Substitutions in a nanobody against a Planktotalea frisia response regulator

The target was a response regulator transcription factor from Planktotalea frisia, possibly a single domain of it: MSELVGPLQTAKTDQDVFAFAKPELSARETEVLSLLATGMQTGRIAEKTGLAEITVSKHFRTARQKLRAATREQALIIAMQHGLLKF

The starting nanobody, numbered sequentially along the chain, was: EVQLVESGGGVVQPGGSLRLSCAASGSVGSIQLMAWYRQAPGKQRELVALINKKGTTKSADSVKGRFTISRVNAKDTVYLQMNSLRPEDTALYYCYMLSLRGNILNMYWGQGTLVTVSS

A model of the two together, with the target as the first chain:
Amino acid sequence: MSELVGPLQTAKTDQDVFAFAKPELSARETEVLSLLATGMQTGRIAEKTGLAEITVSKHFRTARQKLRAATREQALIIAMQHGLLKF
Amino acid sequence: EVQLVESGGGVVQPGGSLRLSCAASGSVGSIQLMAWYRQAPGKQRELVALINKKGTTKSADSVKGRFTISRVNAKDTVYLQMNSLRPEDTALYYCYMLSLRGNILNMYWGQGTLVTVSS
């Protein structure tokens, strides 16, 4: 993205879809997405993190929102493309 | 269709060694992560070790110092060297690969290879 349209904040071009600022995930969001990427089931993620399953699901939801992802799979893809996961 | 095929399982005495291998039957794309999981009877499947595309590894505390995950560069093959085996390592061991090709995410699982550690 070499254009000087960086200040344009509306999603009027494909650039806005792909060029949004690098999202910042919380430590917990990063942790649960990274564990999901390793193939771990949600219940196991909850045990490993010491969180209730509903709390893990909340972190997946807020991570999806920050990444503008419709699904957990899309969230994983976007997070990996931005180098956000720890693996 | 891609399938992961594990091999190297078997029966071994405590203190013994085994080397597990896992290979894909076709092109899996850009591998981001490879791992070994295990499931003992009556227990949940647990992560044993993983290796990312940069070669960085992590292992479960229960196997640190005894098990080593590795990969062969330029091949879609992952290994688990298992030393100083204990009866509690008895489990069905599964291979896992995460790959990415553009906007397509693939999570591949093998069918497992049985490791039995007993006298």

All structures and effects on binding here were computed by a prediction model, not measured in a laboratory.

The first design, L98I/L105I, changed the binder's CDR3, where Leu98 rested against target Ala37 and Met80, and Leu105 against target Glu73, Leu76 and Ile77. With these substitutions introduced, binding was predicted to weaken greatly. No reliable pose emerged, hinting that side-chain shape mattered at one or both sites.

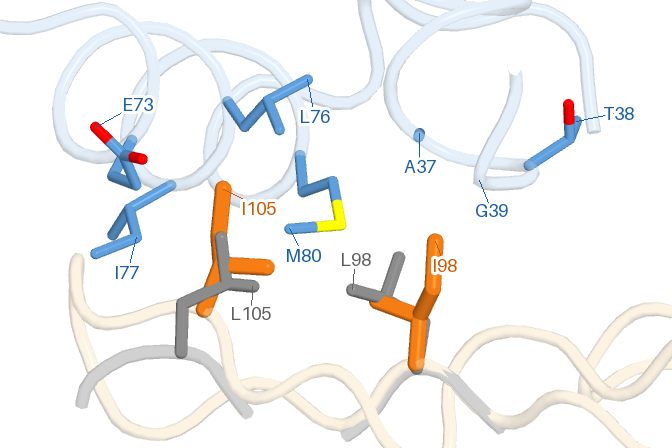
L98I/L105I is overlaid on the earlier pose near target Ala37, Glu73, Leu76, Ile77 and Met80, with old side chains gray, new ones orange and target residues blue. In every panel, a dashed line is a polar contact in that particular model; the text follows the consensus of the predictions, so the two can differ.

L105I alone changed just the leucine touching target Glu73, Leu76 and Ile77. Under it, the modelled interface became much weaker than the starting one. The binder again could not be placed with confidence, perhaps because branching nearer the backbone fitted this helical patch poorly.

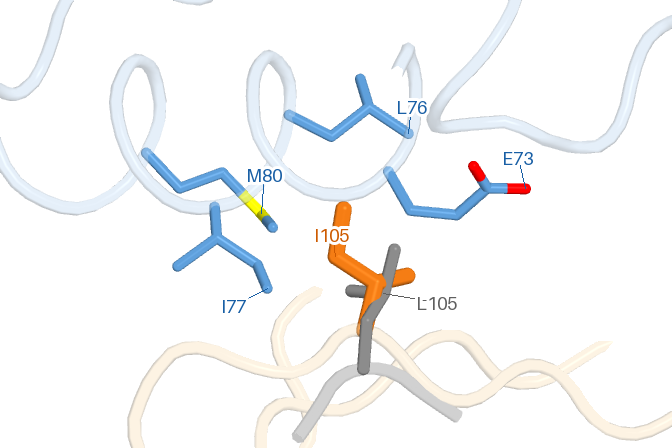
L105I is overlaid on the earlier pose beside target Glu73, Leu76, Ile77 and Met80.

L50R/Y96F replaced a CDR2 leucine lying on target Thr38 and a CDR3 tyrosine that covered target Ala37 through Gly39 and hydrogen-bonded to the Ala37 backbone. The prediction was a large setback, with no dependable pose. Burying a charge or losing the hydroxyl could each have been responsible.

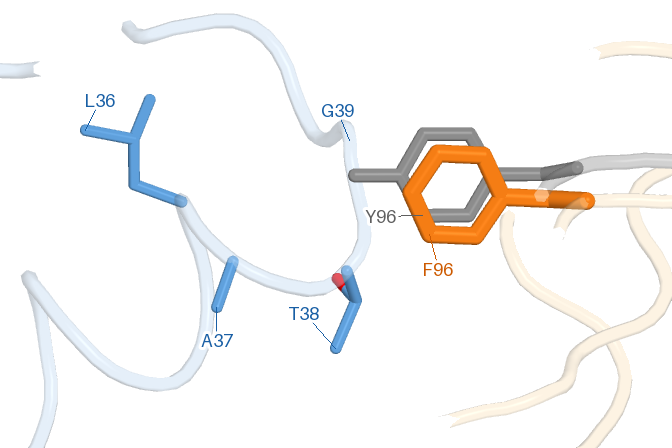
Y96F is shown with target Leu36 through Gly39.

L33I/L100I altered CDR1 Leu33, which touched target Thr38 and Phe87, and CDR3 Leu100, which touched target Ile77. This form was predicted to grip more tightly and became the best design so far. Ile33 met target Ala37 and Phe87, Ile100 stayed on Ile77, and binder Tyr96 gained a hydrogen bond to the target's Gly39 backbone. A subtle reseating may have helped, though neither substitution could be credited separately.

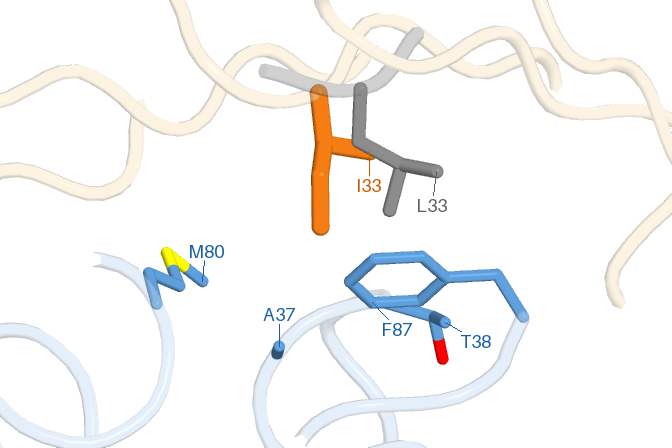
L33I is shown with target Ala37, Thr38, Met80 and Phe87.

On that background, L105V shortened the side chain spanning target Glu73, Leu76 and Ile77. When it was applied, contact was expected to weaken. Valine kept Glu73 and Ile77 but lost Leu76, suggesting that leucine's reach was useful.

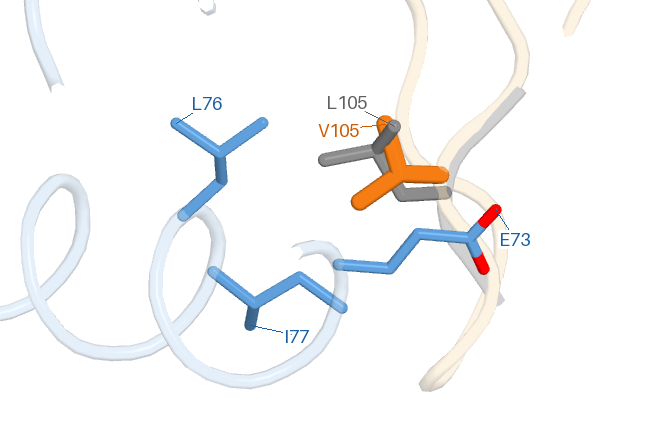
L105V is shown with target Glu73, Leu76 and Ile77.

I33R replaced the new isoleucine against target Ala37 and Phe87. Given this substitution, computed binding dropped sharply. No convincing pose remained, probably because a long, charged side chain suited those nonpolar neighbours badly.

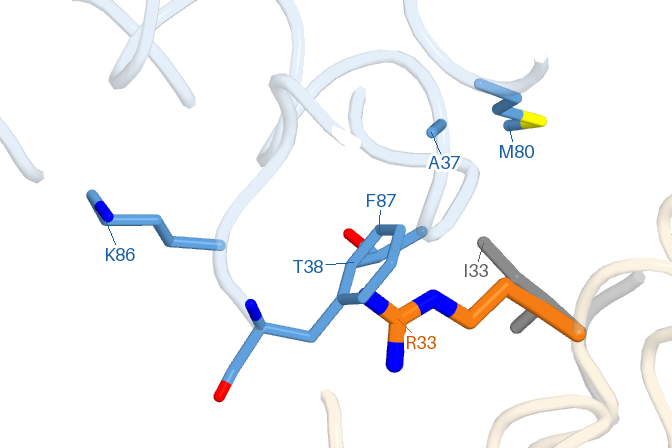
I33R is overlaid on the earlier pose near target Ala37, Thr38, Met80, Lys86 and Phe87.

N52T changed a CDR2 asparagine that had originally hydrogen-bonded to the backbone of target Phe87 but now only grazed that residue. With threonine introduced, predicted binding improved, and the substitution was carried forward. Thr52 packed against Phe87, where its methyl group plausibly made a better partner than an amide.

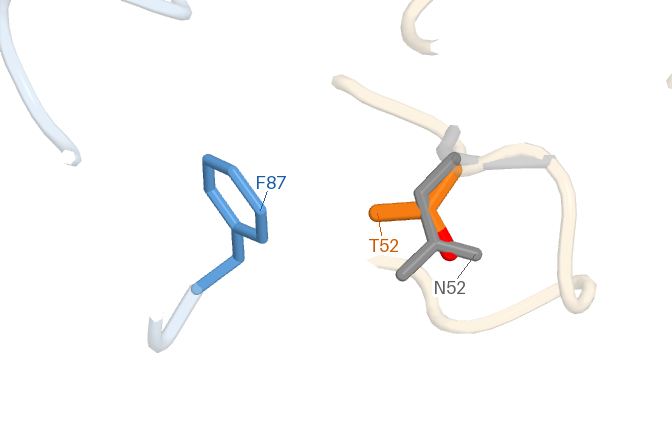
N52T is shown beside target Phe87.

L50Y enlarged the leucine that by then touched both Thr38 and Phe87 of the target. The modelled interface became weaker. The binder adopted a different pose, with Tyr50 against target Met80 and Phe87 and hydrogen-bonded to the Met80 backbone. That bond apparently did not repay the loss of the earlier arrangement.

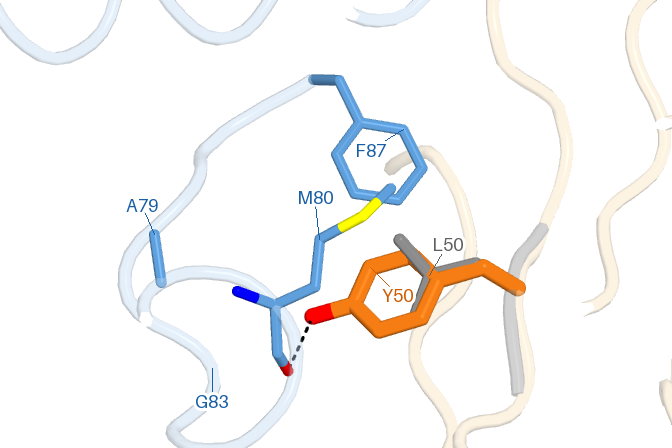
L50Y is shown near target Ala79, Met80, Gly83 and Phe87, with the old binder overlaid on the new pose.

N103Q/L105W changed CDR3 Asn103, which only brushed target Ile77, and the leucine on target Glu73, Leu76 and Ile77. The computed result was a severe setback. There was no trustworthy pose to inspect, although tryptophan's bulk seemed the likelier cause.

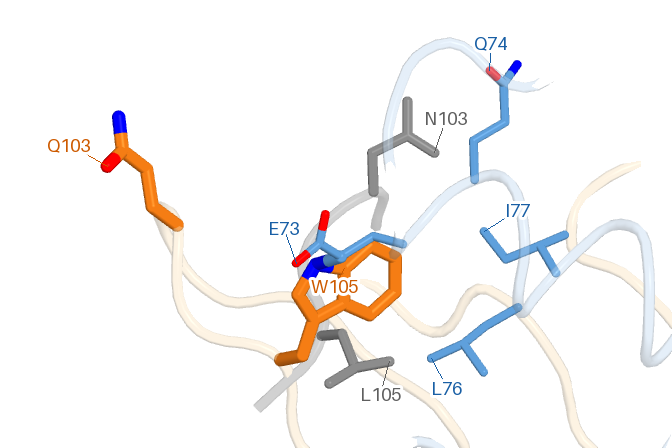
N103Q/L105W is shown with target Glu73, Gln74, Leu76 and Ile77.

K54Q/N106R changed a residue each in CDR2 and CDR3, neither in consistent contact with the target. This form was predicted to hold on more tightly and became the best design so far. The new residues made no lasting contact either, so the contacts did not explain the gain.

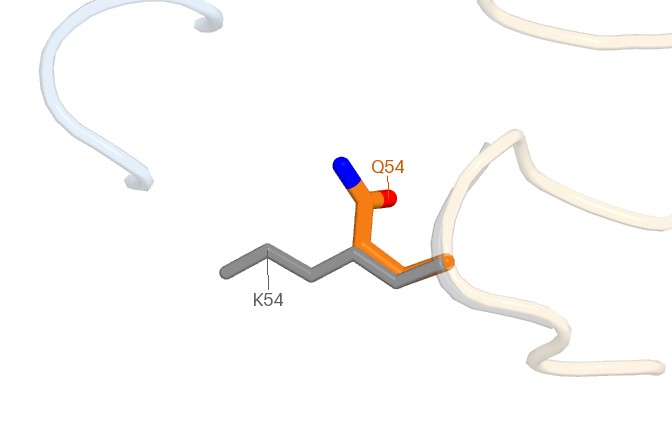
K54Q is shown, with no target residue near enough to draw.

K58N/L98H replaced a CDR2 lysine at the fringe of target Phe87 and the leucine on target Ala37 and Met80. With the pair applied, contact was expected to weaken greatly. The binder had no well-defined placement, possibly because polar histidine was a poor match for that hydrophobic spot.

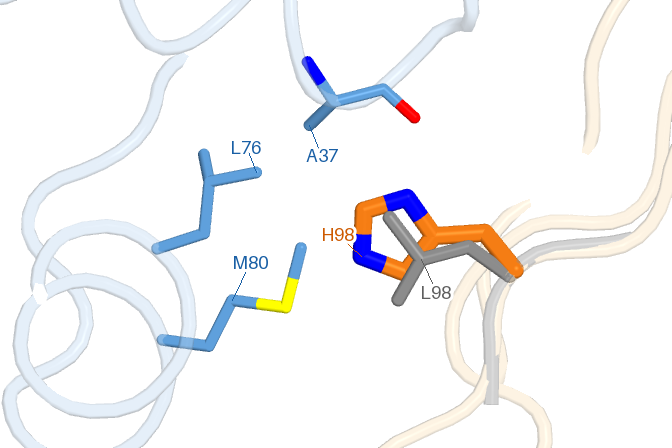
L98H is overlaid on the earlier pose near target Ala37, Leu76 and Met80.

T52K/L105Y exchanged the threonine on target Phe87 and the leucine on target Glu73, Leu76 and Ile77. Predicted binding fell steeply, leaving no reliable pose. Both replacements were larger, and either might have crowded the interface.

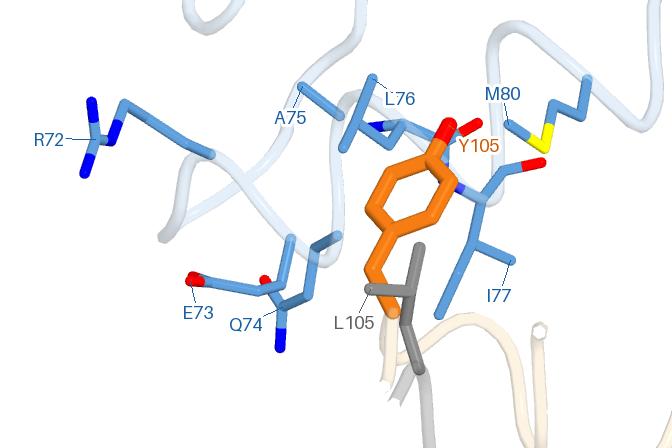
L105Y is overlaid on the earlier pose near target Arg72 through Ile77 and Met80.

Y96Q/L105I removed the tyrosine bonded to the backbone of target Ala37 and Gly39 and again changed the leucine on target Glu73, Leu76 and Ile77. With both introduced, binding was predicted to stay about the same, and the pair was not kept. The pose was different: Gln96 only skimmed target Met80 and Phe87, while Ile105 lay against target Leu36, Ala37, Glu73 and Leu76. Isoleucine thus seemed tolerable at 105 in another binding arrangement.

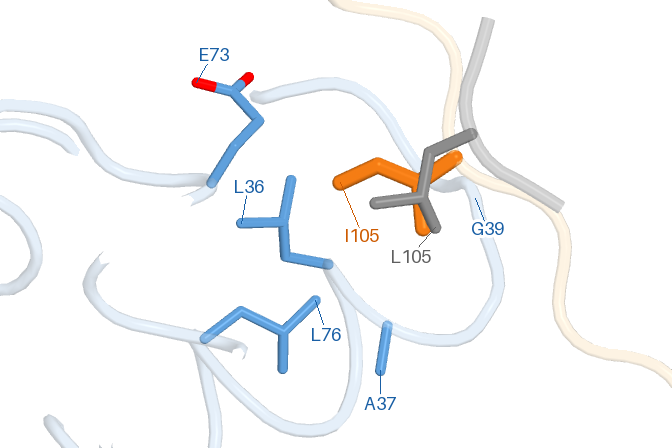
L105I is shown near target Leu36, Ala37, Glu73 and Leu76, with the old binder overlaid on the new pose.

T52I/Y96H altered the threonine on target Phe87 and the tyrosine across target Ala37 through Gly39. Under these substitutions, the modelled interface became far weaker. No clear pose was found. Histidine may have been too short to reproduce tyrosine's hydrogen bonds, though Ile52 could also have contributed.

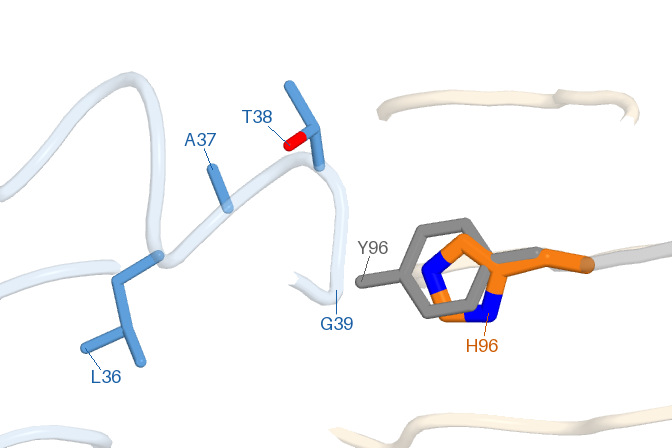
Y96H is overlaid on the earlier pose beside target Leu36 through Gly39.

L50M/T52I changed two CDR2 residues on target Phe87, with Leu50 also touching target Thr38. The prediction amounted to a major setback. Both new side chains kept the same partners while the pose shifted, so the contacts alone offered little explanation.

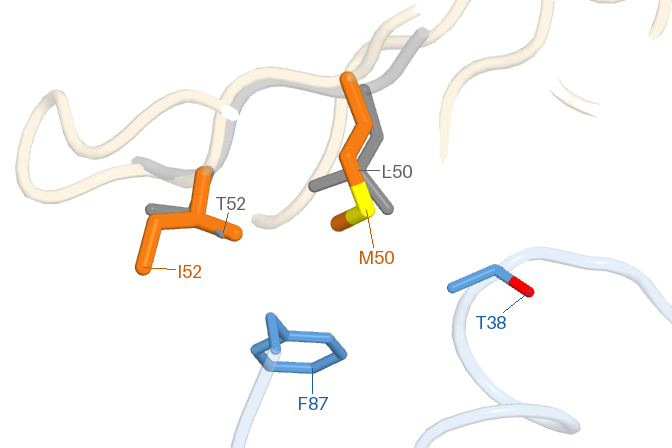
L50M/T52I is shown with target Thr38 and Phe87.

Y96F/L98I changed the tyrosine bonded to target Ala37 and Gly39 and the leucine on target Ala37 and Met80. This form was predicted to grip far less tightly and had no dependable pose. Each substitution had appeared in an earlier unfavorable pair, which suggested, without isolating either, that the hydroxyl or leucine's shape mattered.

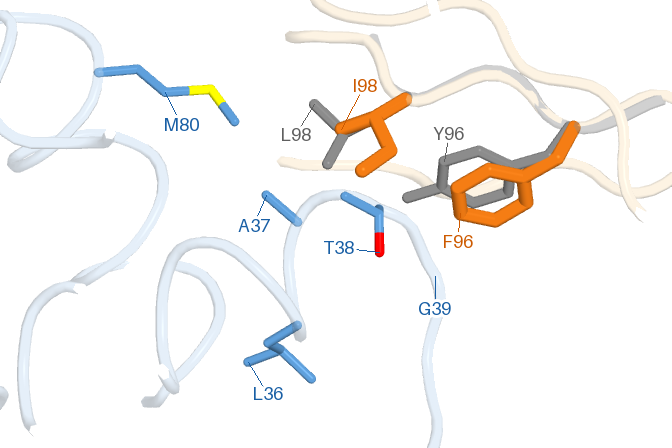
Y96F/L98I is overlaid on the earlier pose near target Leu36 through Gly39 and Met80.

L50Y/L105D replaced the leucine on target Thr38 and Phe87 and the one on target Glu73, Leu76 and Ile77. When both were applied, contact was expected to weaken drastically. In a different pose, Tyr50 again touched target Met80 and Phe87 and bonded to the Met80 backbone, while Asp105 lay against target Glu73. Repulsion between those acids and lost hydrophobic packing probably added to the cost seen with L50Y alone.

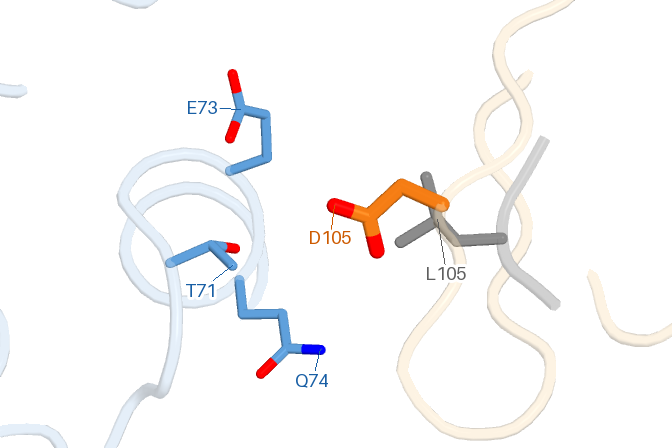
L105D is shown near target Thr71, Glu73 and Gln74, with the old binder overlaid on the new pose.

The best design overall carried L33I/N52T/K54Q/L100I/N106R. It had a confidently modelled interface and was predicted to bind far better than the start. Its sequence was: EVQLVESGGGVVQPGGSLRLSCAASGSVGSIQIMAWYRQAPGKQRELVALITKQGTTKSADSVKGRFTISRVNAKDTVYLQMNSLRPEDTALYYCYMLSIRGNILRMYWGQGTLVTVSS

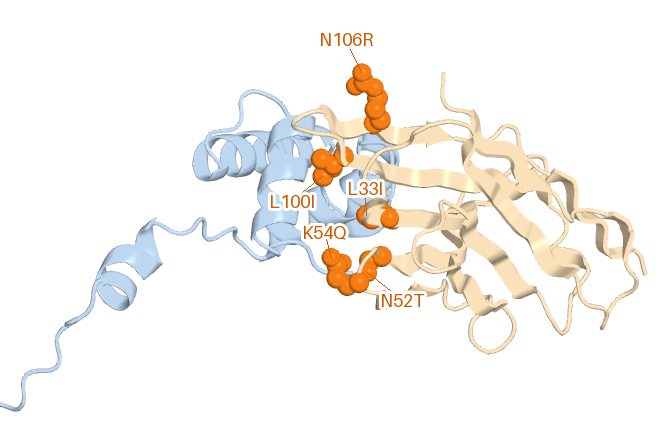
The final complex is shown with the target pale blue, the binder pale orange and side chains differing from the start as orange spheres.

For this target, the predictions favored compact, mostly nonpolar packing around a few hydrogen bonds. Binder Tyr96 bonded to the backbone of target Ala37 and Gly39, while Leu98 covered target Ala37 and Met80, Ile100 met target Ile77, and Leu105 spanned target Glu73, Leu76 and Ile77. Around target Phe87, the preferred binder residues were the modestly sized Ile33, Leu50 and Thr52. Four binder positions that were never varied completed the interface: Tyr37 and Gln44 hydrogen-bonded to target Thr38 and Arg44 respectively, Gln32 touched target Met80, and Trp109 touched target Gly39. Binder Gln54 and Arg106 were favored as a pair, for no evident reason.

The predictions argued against arginine at binder position 33, tyrosine at 50 and, in this pose, valine or isoleucine at 105. Less directly, since the evidence came from pairs, they disfavored aromatic or acidic residues at 105, larger ones at 52, and replacing Leu98 or Tyr96. Hydrophobicity alone appeared insufficient, as the favored side chains also had a particular length and branching.